The binder covers a largely helical surface of its target, a ubiquitin-like protease family profile domain-containing protein from Hyphomicrobiales. Nonpolar and aromatic side chains share this surface with acidic and basic ones. Every structure and binding effect described here comes from prediction, not measurement.

The target sequence is: MGDKHIHRDYELLAEELRRDRPELAALTQFVDPLIAHYQLRFGAEPDMLRAFQRIVYDPNGNDTADFLFLPVNDAMDPNRLGTHWSLLLLDRHTRGEPIAYHYDSVRGHNHEAAAQLARRLRARLESPSMAQQRNSYDCGVFVVDGTRALVRRLAQGERPAHEPLHLDNLVANRRSLQSRLAHPGLG

The starting design, a 93-residue minibinder, is: GSKLRELFEEAEDAVRRGASASTIRKAIRKLLDYIDDNFDDKALKPFLNHLYDTLDEYGANEENYSIDDYAYFVKRIRKFLYYYLPDSDFSLL

Predicted structure:
């Protein structure tokens, strides 16, 4: 399960959210893992700022993005990816006080990478709990299912600034992801 | 139109008409080669190297990928350039 599978499911989720909860969709961005890694973590500042502005500004030039979902790779190398993915939810509804909530299905593994990204985004870092993976290959499934669980809670009116959104009971469903990627939505 | 737009259209047309996987990969490679040759920016190079590696994976594991995977790959390249290119270059897409 790699960057292309995470990104493809993020595109499906974005379309679902635009259809089912357009008000939340307008406040929410799902970031391509390659943009998060190569531009936001490791890009020179002008490139990072340009990418960030294009993520948070709508077509009218308004900064509308309260929530960014950012996959985090374990590599500390600007030129390649490693083998583990975790999830960072950036809550920036208060633009001067953003908070990064980092979820990792292998506890602690991506802490250094997440802290680097949070510093680049000028965000305070918090590490809510997440269900732990039992194998070496399901981290991408935890990222996409974690994202989907958080989106459902946001759609229900829950907010991480009020109480931490722990994912202790997340059930990662590889088969559901495989089905979505094999049979993309009809529109 | 621009050469970049023409190369995107060539890859997208090959997908739409259901060309062979090798024909589609050739069109995508021409697109990546053009980007590599004409946007010689050190910040872009790691992205392109990853996209070349992904294209090579598709070729080495052809049975694992459908025409929808190729359609998505072309779409992803276009979106990636949207995040990377200056506003003045958007007309090239």
């Amino acid at each position: 399960m790699g960057d292309k599978h995470i990104h493809r499911d993020y595109e499906l989720l974005a379309e679902e959210l635009r259809r089912d909860r357009p008000e939340l969709a307008a406040l929410t961005q799902f970031v391509d893992p390659l943009i998060a890694h190569y531009q936001l973590r490791f890009g020179a500042e002008p490139d990072m700022l340009r990418a960030f502005q294009r993520i948070v500004y709508d077509p009218n030039g308004n900064d509308t993005a309260d929530f960014l979902f950012l996959p985090v790779n374990d590599a500390m190398d600007p030129n390649r990816l490693g083998t583990h993915w975790s999830l960072l939810l950036l809550d920036r509804h208060t633009r001067g006080e953003p908070i990064a909530y980092h979820y990792d299905s292998v506890r602690g593994h991506n802490h250094e990478a997440a802290a680097q990204l949070a510093r680049r985004l000028r965000a305070r870092l918090e590490s809510p709990s997440m269900a732990q993976q039992r194998n070496s290959y399901d981290c991408g499934v935890f990222v996409v299912d974690g994202t989907r669980a958080l989106v459902r809670r946001l759609a229900q009116g829950e907010r991480p600034a009020h109480e931490p959104l722990h994912l202790d009971n997340l059930v990662a469903n590889r088969r559901s992801l495989q089905s979505r990627l094999a049979h993309p939505g009809l529109g | 139109g621009s050469k970049l737009r023409e190369l995107f259209e060539e890859a997208e047309d090959a997908v739409r008409r259901g060309a062979s996987a090798s024909t589609i990969r050739k069109a995508i490679r021409k697109l990546l080669d053009y980007i590599d040759d004409n946007f010689d920016d050190k910040a872009l190079k790691p992205f392109l190297n990853h996209l070349y590696d992904t294209l090579d994976e598709y070729g080495a594991n052809e049975e694992n990928y459908s025409i929808d995977d190729y359609a998505y790959f072309v779409k992803r390249i276009r979106k990636f350039l949207y995040y990377y290119l200056p506003d003045s270059d958007f007309s090239l897409l």

Each round makes mutations in the binder and compares the result with the baseline, the best design so far.

The binder's E57 and K79 form salt bridges with target K4 and E11, respectively. If we introduce E57R+K79Y, should we expect an improvement? No, expect no meaningful change, so the baseline stays. Both bridges vanish, but Y79 rests against target H7, D32 and I35, which may offset the loss.

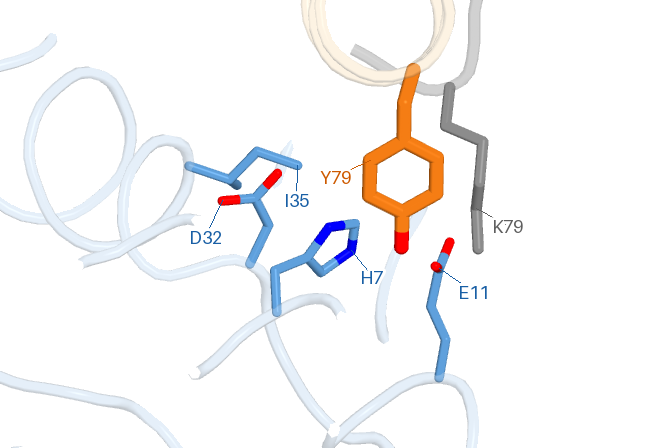
K79Y is shown with target H7, E11, D32 and I35 in blue, the old side chain in gray and the new one in orange. These views use one predicted model apiece and draw its polar contacts as dashes; a bond that most other predictions lack is treated as absent in the text.

Binder D37 has no lasting contact with the target, while Y84 makes a backbone hydrogen bond to target R50. What is the net effect of D37K+Y84E? A net loss in predicted binding, so neither mutation is kept. K37 stays unengaged. E84 retains the backbone bond and adds a hydrogen bond to target Q39, but lies close to target D47. Repulsion between these acids is a plausible cause, though the mutations are not tested separately.

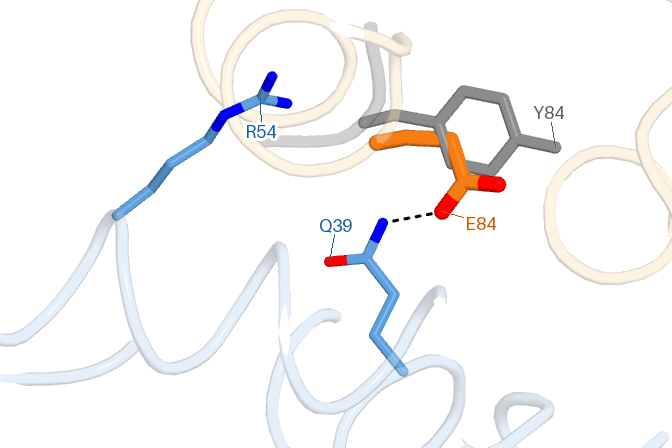
Y84E is shown with target Q39 and R54.

Binder H50, in helix 3, hydrogen-bonds to target D3 and sits against D3, L34 and L81. The binder's loop residue L85 makes a backbone hydrogen bond to target R54. True or false: would H50K+L85Q outperform the baseline? False, it is predicted to do far worse, and is dropped. The variant cannot be placed reliably on the target, so there are no contacts to show which mutation is responsible.

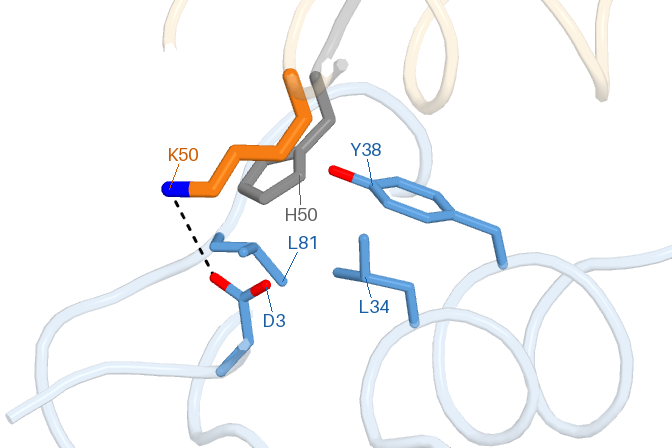
H50K is shown with target D3, L34, Y38 and L81.

In helix 5, binder F90 leans on target R54. If the binder carried F90L, would binding get stronger? Yes, much stronger by prediction, and this becomes the baseline. L90 still touches R54, and hydrogen bonds involving backbone appear between binder R76 and target D3, and between binder L85 and target R50. The smaller leucine may let the binder settle more closely.

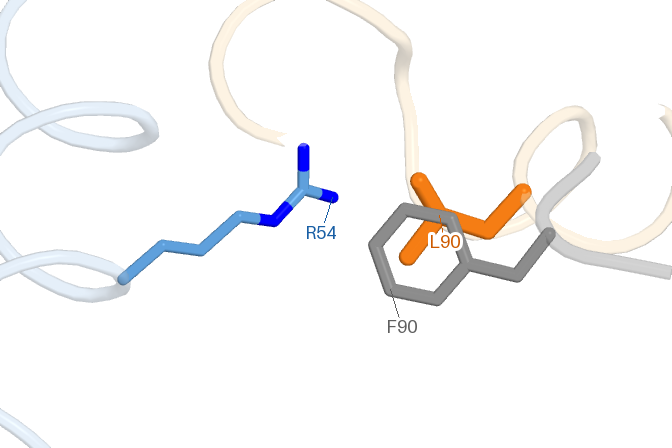
F90L is shown beside target R54.

Neither binder L31, in helix 2, nor I77, in helix 4, holds a contact with the target. Is the interaction likely to be reinforced by L31A+I77T? No, it is predicted to stay much as it is, and the baseline stands. Binder P86 now touches target R50, but both mutated positions remain out of contact, which probably explains the tolerance.

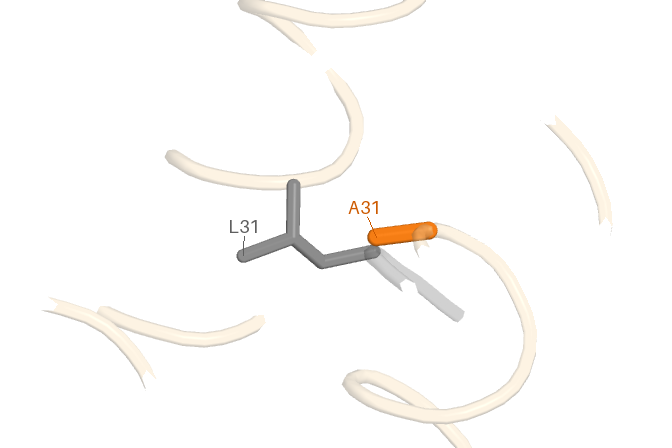
L31A is shown, with no target residue near enough to draw.

The binder's loop residue D41 lies near the like-charged target D47, and binder H50 meets target D3, L34 and L81. Does binding survive D41G+H50Y intact? Yes, and it is predicted to improve, so both mutations join the baseline. G41 makes no lasting contact, while Y50 keeps the histidine's partners and its hydrogen bond to D3. Binder A43 now reaches target Y38 and Q39, and target K4 switches its salt bridge from binder E57 to D69. Relief of repulsion, a better-fitting ring, or both could account for the gain.

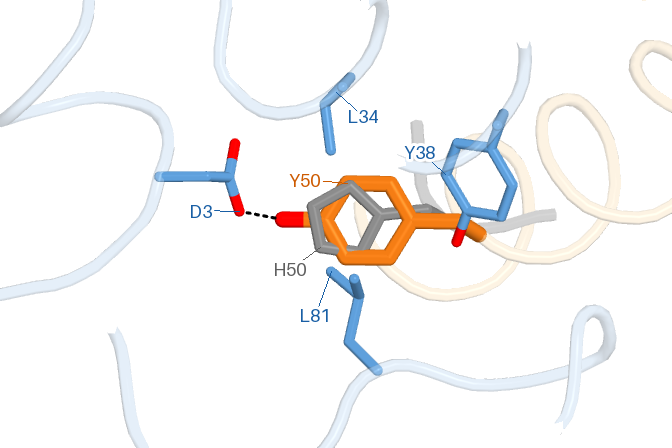
H50Y is shown among target D3, L34, Y38 and L81.

Binder Y83, in helix 4, lies against target I35, R54 and I55. If we introduce Y83L, should we expect the binder to improve? Yes, improvement is expected, and the mutation is carried forward. L83 keeps those neighbors, adds target A51 and makes a backbone hydrogen bond to R54. A compact, branched side chain seems to fit this mostly nonpolar patch better than a long ring with a polar tip.

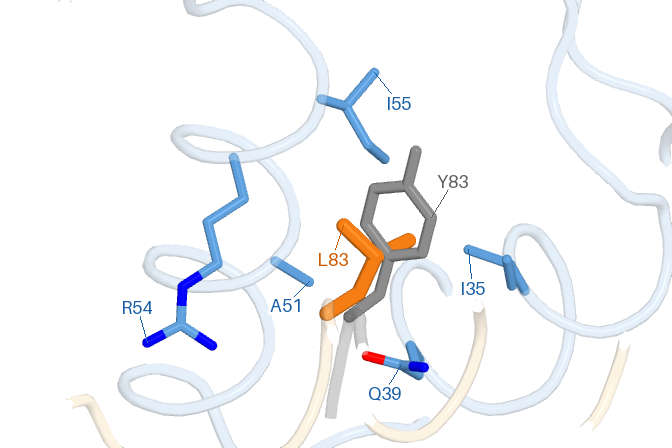
Y83L is shown with target I35, Q39, A51, R54 and I55.

Earlier in the same helix, binder Y72 spans target H7, R8 and E11. What is the net effect on binding of Y72D? Essentially none is predicted, and the baseline keeps its tyrosine. D72 touches only R8, but forms a salt bridge with it, apparently trading broad contact for charge attraction.

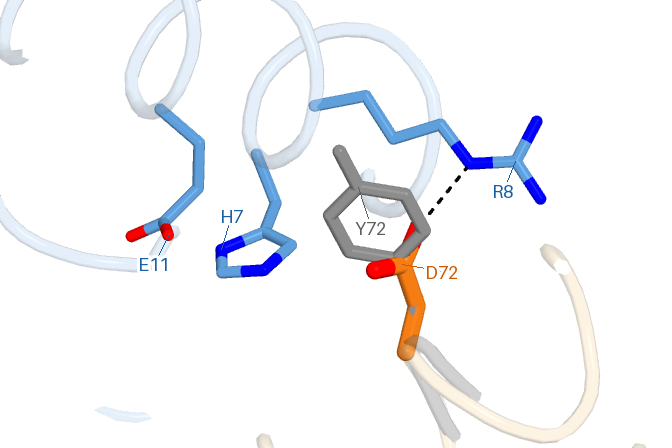
Y72D is shown with target H7, R8 and E11.

Binder L85 makes backbone hydrogen bonds to target R50 and R54. True or false: would L85E bind better than the baseline? False, its computed binding is far weaker, and it is set aside. E85 holds neither bond, and binder L83 loses its backbone bond to R54. An acid near arginines looks attractive, yet no salt bridge forms. Leucine may instead be needed to hold the loop in shape.

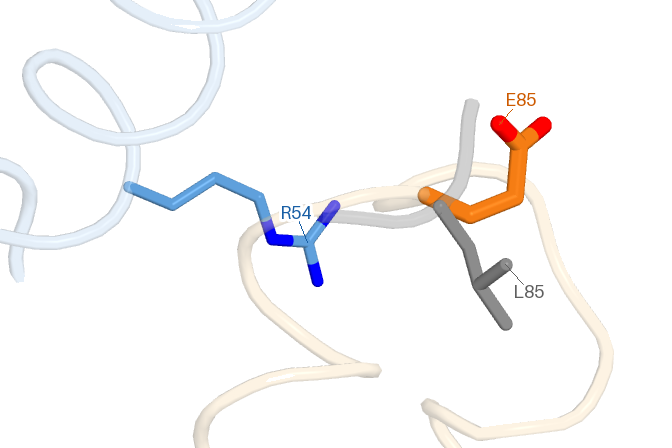
L85E is shown near target R54.

Binder D69, in helix 4, forms a salt bridge with target R8. If the binder carried D69Y, would it hold the target more tightly? No, modelled binding stays about the same, and D69 remains. The bridge goes, while binder Y69 and Y58 both settle against target K4, perhaps an even exchange.

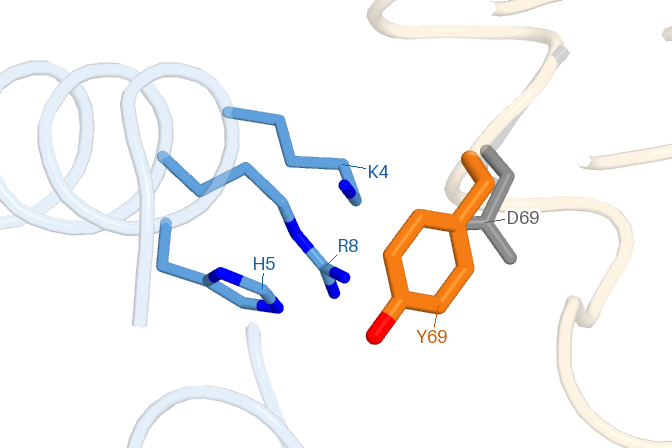
D69Y is shown with target K4, H5 and R8.

Binder F80, also in helix 4, nestles against target I35, Y38 and Q39, with a backbone hydrogen bond to Q39. Is F80K likely to reinforce the interaction? No, it is predicted to undermine it severely, and is not kept. K80 touches I35 and hydrogen-bonds to Q39, but misses Y38, and binder L83 loses its backbone bond to target R54. Placing a charge on this partly nonpolar surface is probably costly.

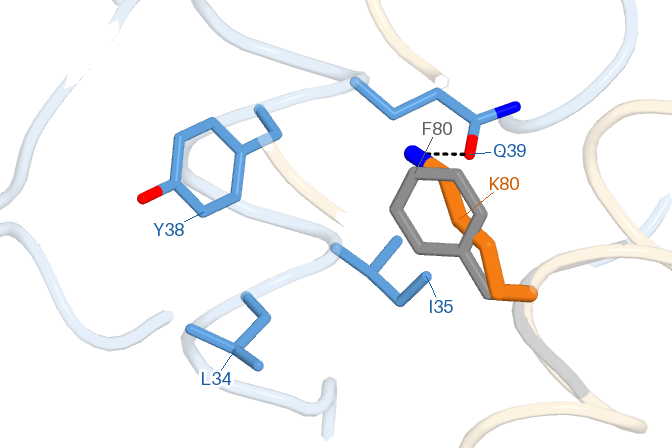
F80K is shown with target L34, I35, Y38 and Q39.

In the baseline, binder Y72 covers target H7, R8 and E11, and F80 covers target I35, Y38 and Q39. Does binding come through Y72Q+F80V intact? No, it is predicted to weaken greatly, so the baseline holds. Q72 retains only R8 and V80 only I35, while binder L83 loses target A51 and its backbone bond to R54. The earlier tolerance of Y72D casts suspicion on valine, whose branching next to the backbone suits helices poorly, but this pair cannot settle the matter.

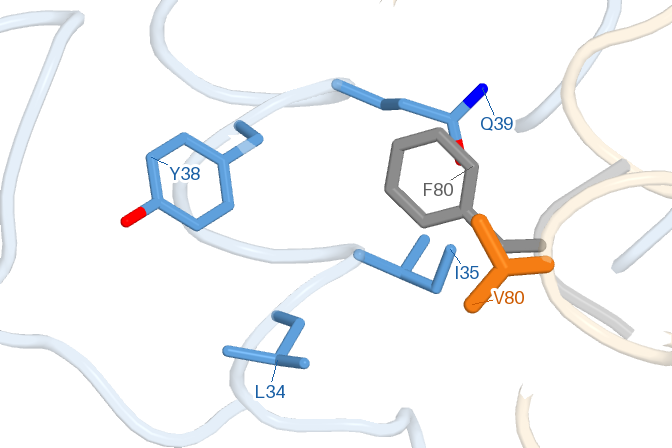
F80V is shown among target L34, I35, Y38 and Q39.

Binder F80 therefore still rests on target I35, Y38 and Q39. If we introduce F80S, should we expect a better binder? No, expect little change, and F80 stays. S80 only grazes target D32 and I35, while binder A43, Y72 and K79 gain interactions with target Y38, H7 and E11, respectively. These may compensate. Losing the ring thus cannot alone explain the two previous declines, and what replaces it seems to matter.

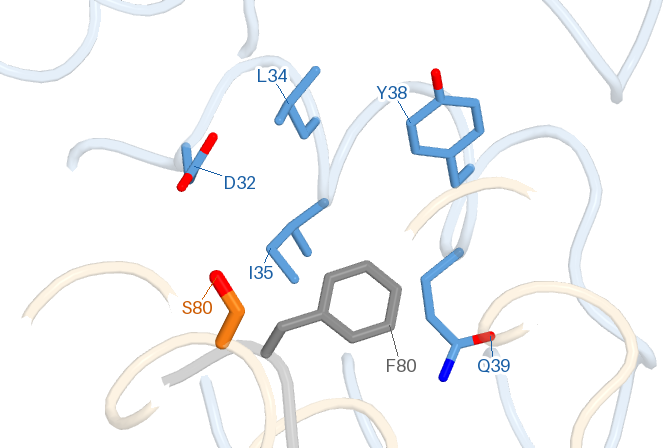
F80S is shown with target D32, L34, I35, Y38 and Q39.

Binder R76, in helix 4, forms salt bridges with target D3 and D32 and lies along H7 and L34. What is the net effect of R76H? A predicted loss in binding, so arginine is retained. H76 still touches H7 and L34 and hydrogen-bonds to D32, but both bridges disappear. The shorter, mostly neutral histidine probably cannot satisfy both acids.

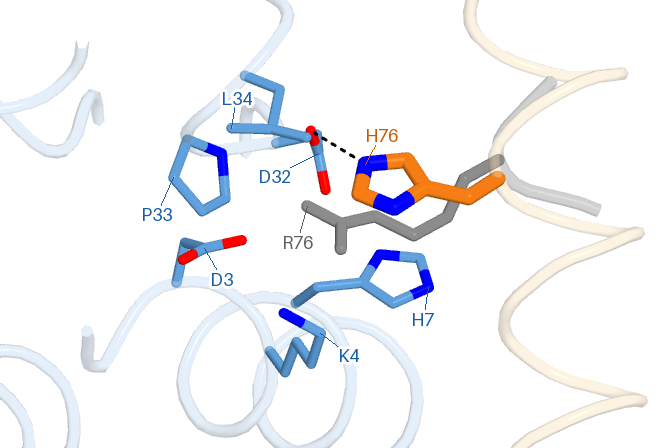
R76H is shown with target D3, K4, H7, D32, P33 and L34.

The binder's loop residue P86 just brushes target R50 and R54. True or false: would P86S beat the baseline? False, the two are predicted to tie, and proline stays. S86 is similarly peripheral. Binder L83 loses its backbone bond to target R54, suggesting that this bond alone is not decisive.

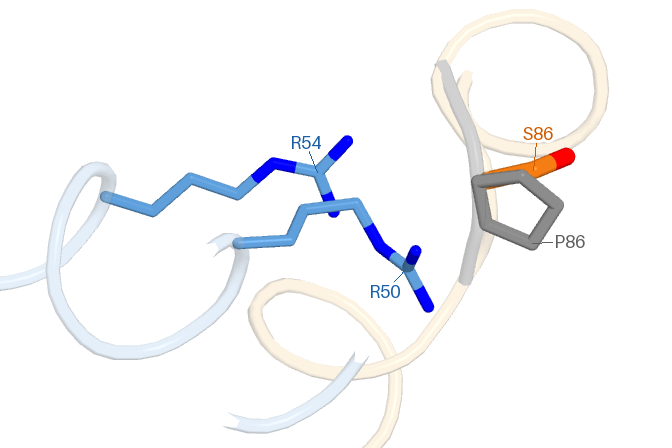
P86S is shown near target R50 and R54.

The best design in the series carries D41G+H50Y+Y83L+F90L. It is predicted to bind far better than the start, with a confidently modelled interface.

Its sequence is: GSKLRELFEEAEDAVRRGASASTIRKAIRKLLDYIDDNFDGKALKPFLNYLYDTLDEYGANEENYSIDDYAYFVKRIRKFLYLYLPDSDLSLL

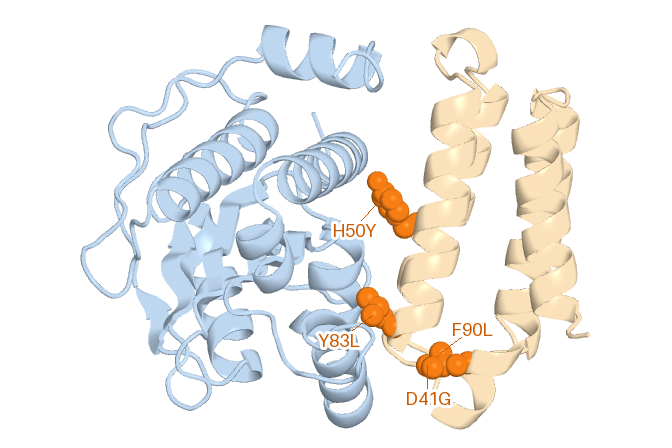
The final complex is shown with the target in pale blue, the binder in pale orange and side chains that differ from the start as orange spheres.

Against this target, the predictions favor a binder whose helices 3 and 4 cover the nonpolar surface around target L34, I35 and Y38. Binder F47, Y50 and F80 supply aromatic rings there, although serine is tolerated at 80 and Y50 is favored only as tested, together with G41. Leucine is preferred to the original rings at binder positions 83 and 90, beside target R54, and to glutamate at 85, where the loop makes backbone bonds to target R50 and R54. Binder position 76 is better served by arginine, which bridges target D3 and D32, than by histidine. Positions 69 and 72 are more forgiving, accepting either a salt-bridging acid or a tyrosine.

The predictions disfavor lysine at binder position 80 and, less certainly because the evidence comes from paired mutations, valine at 80, the combination of lysine at 50 with glutamine at 85, and acids at 41 or 84 near target D47.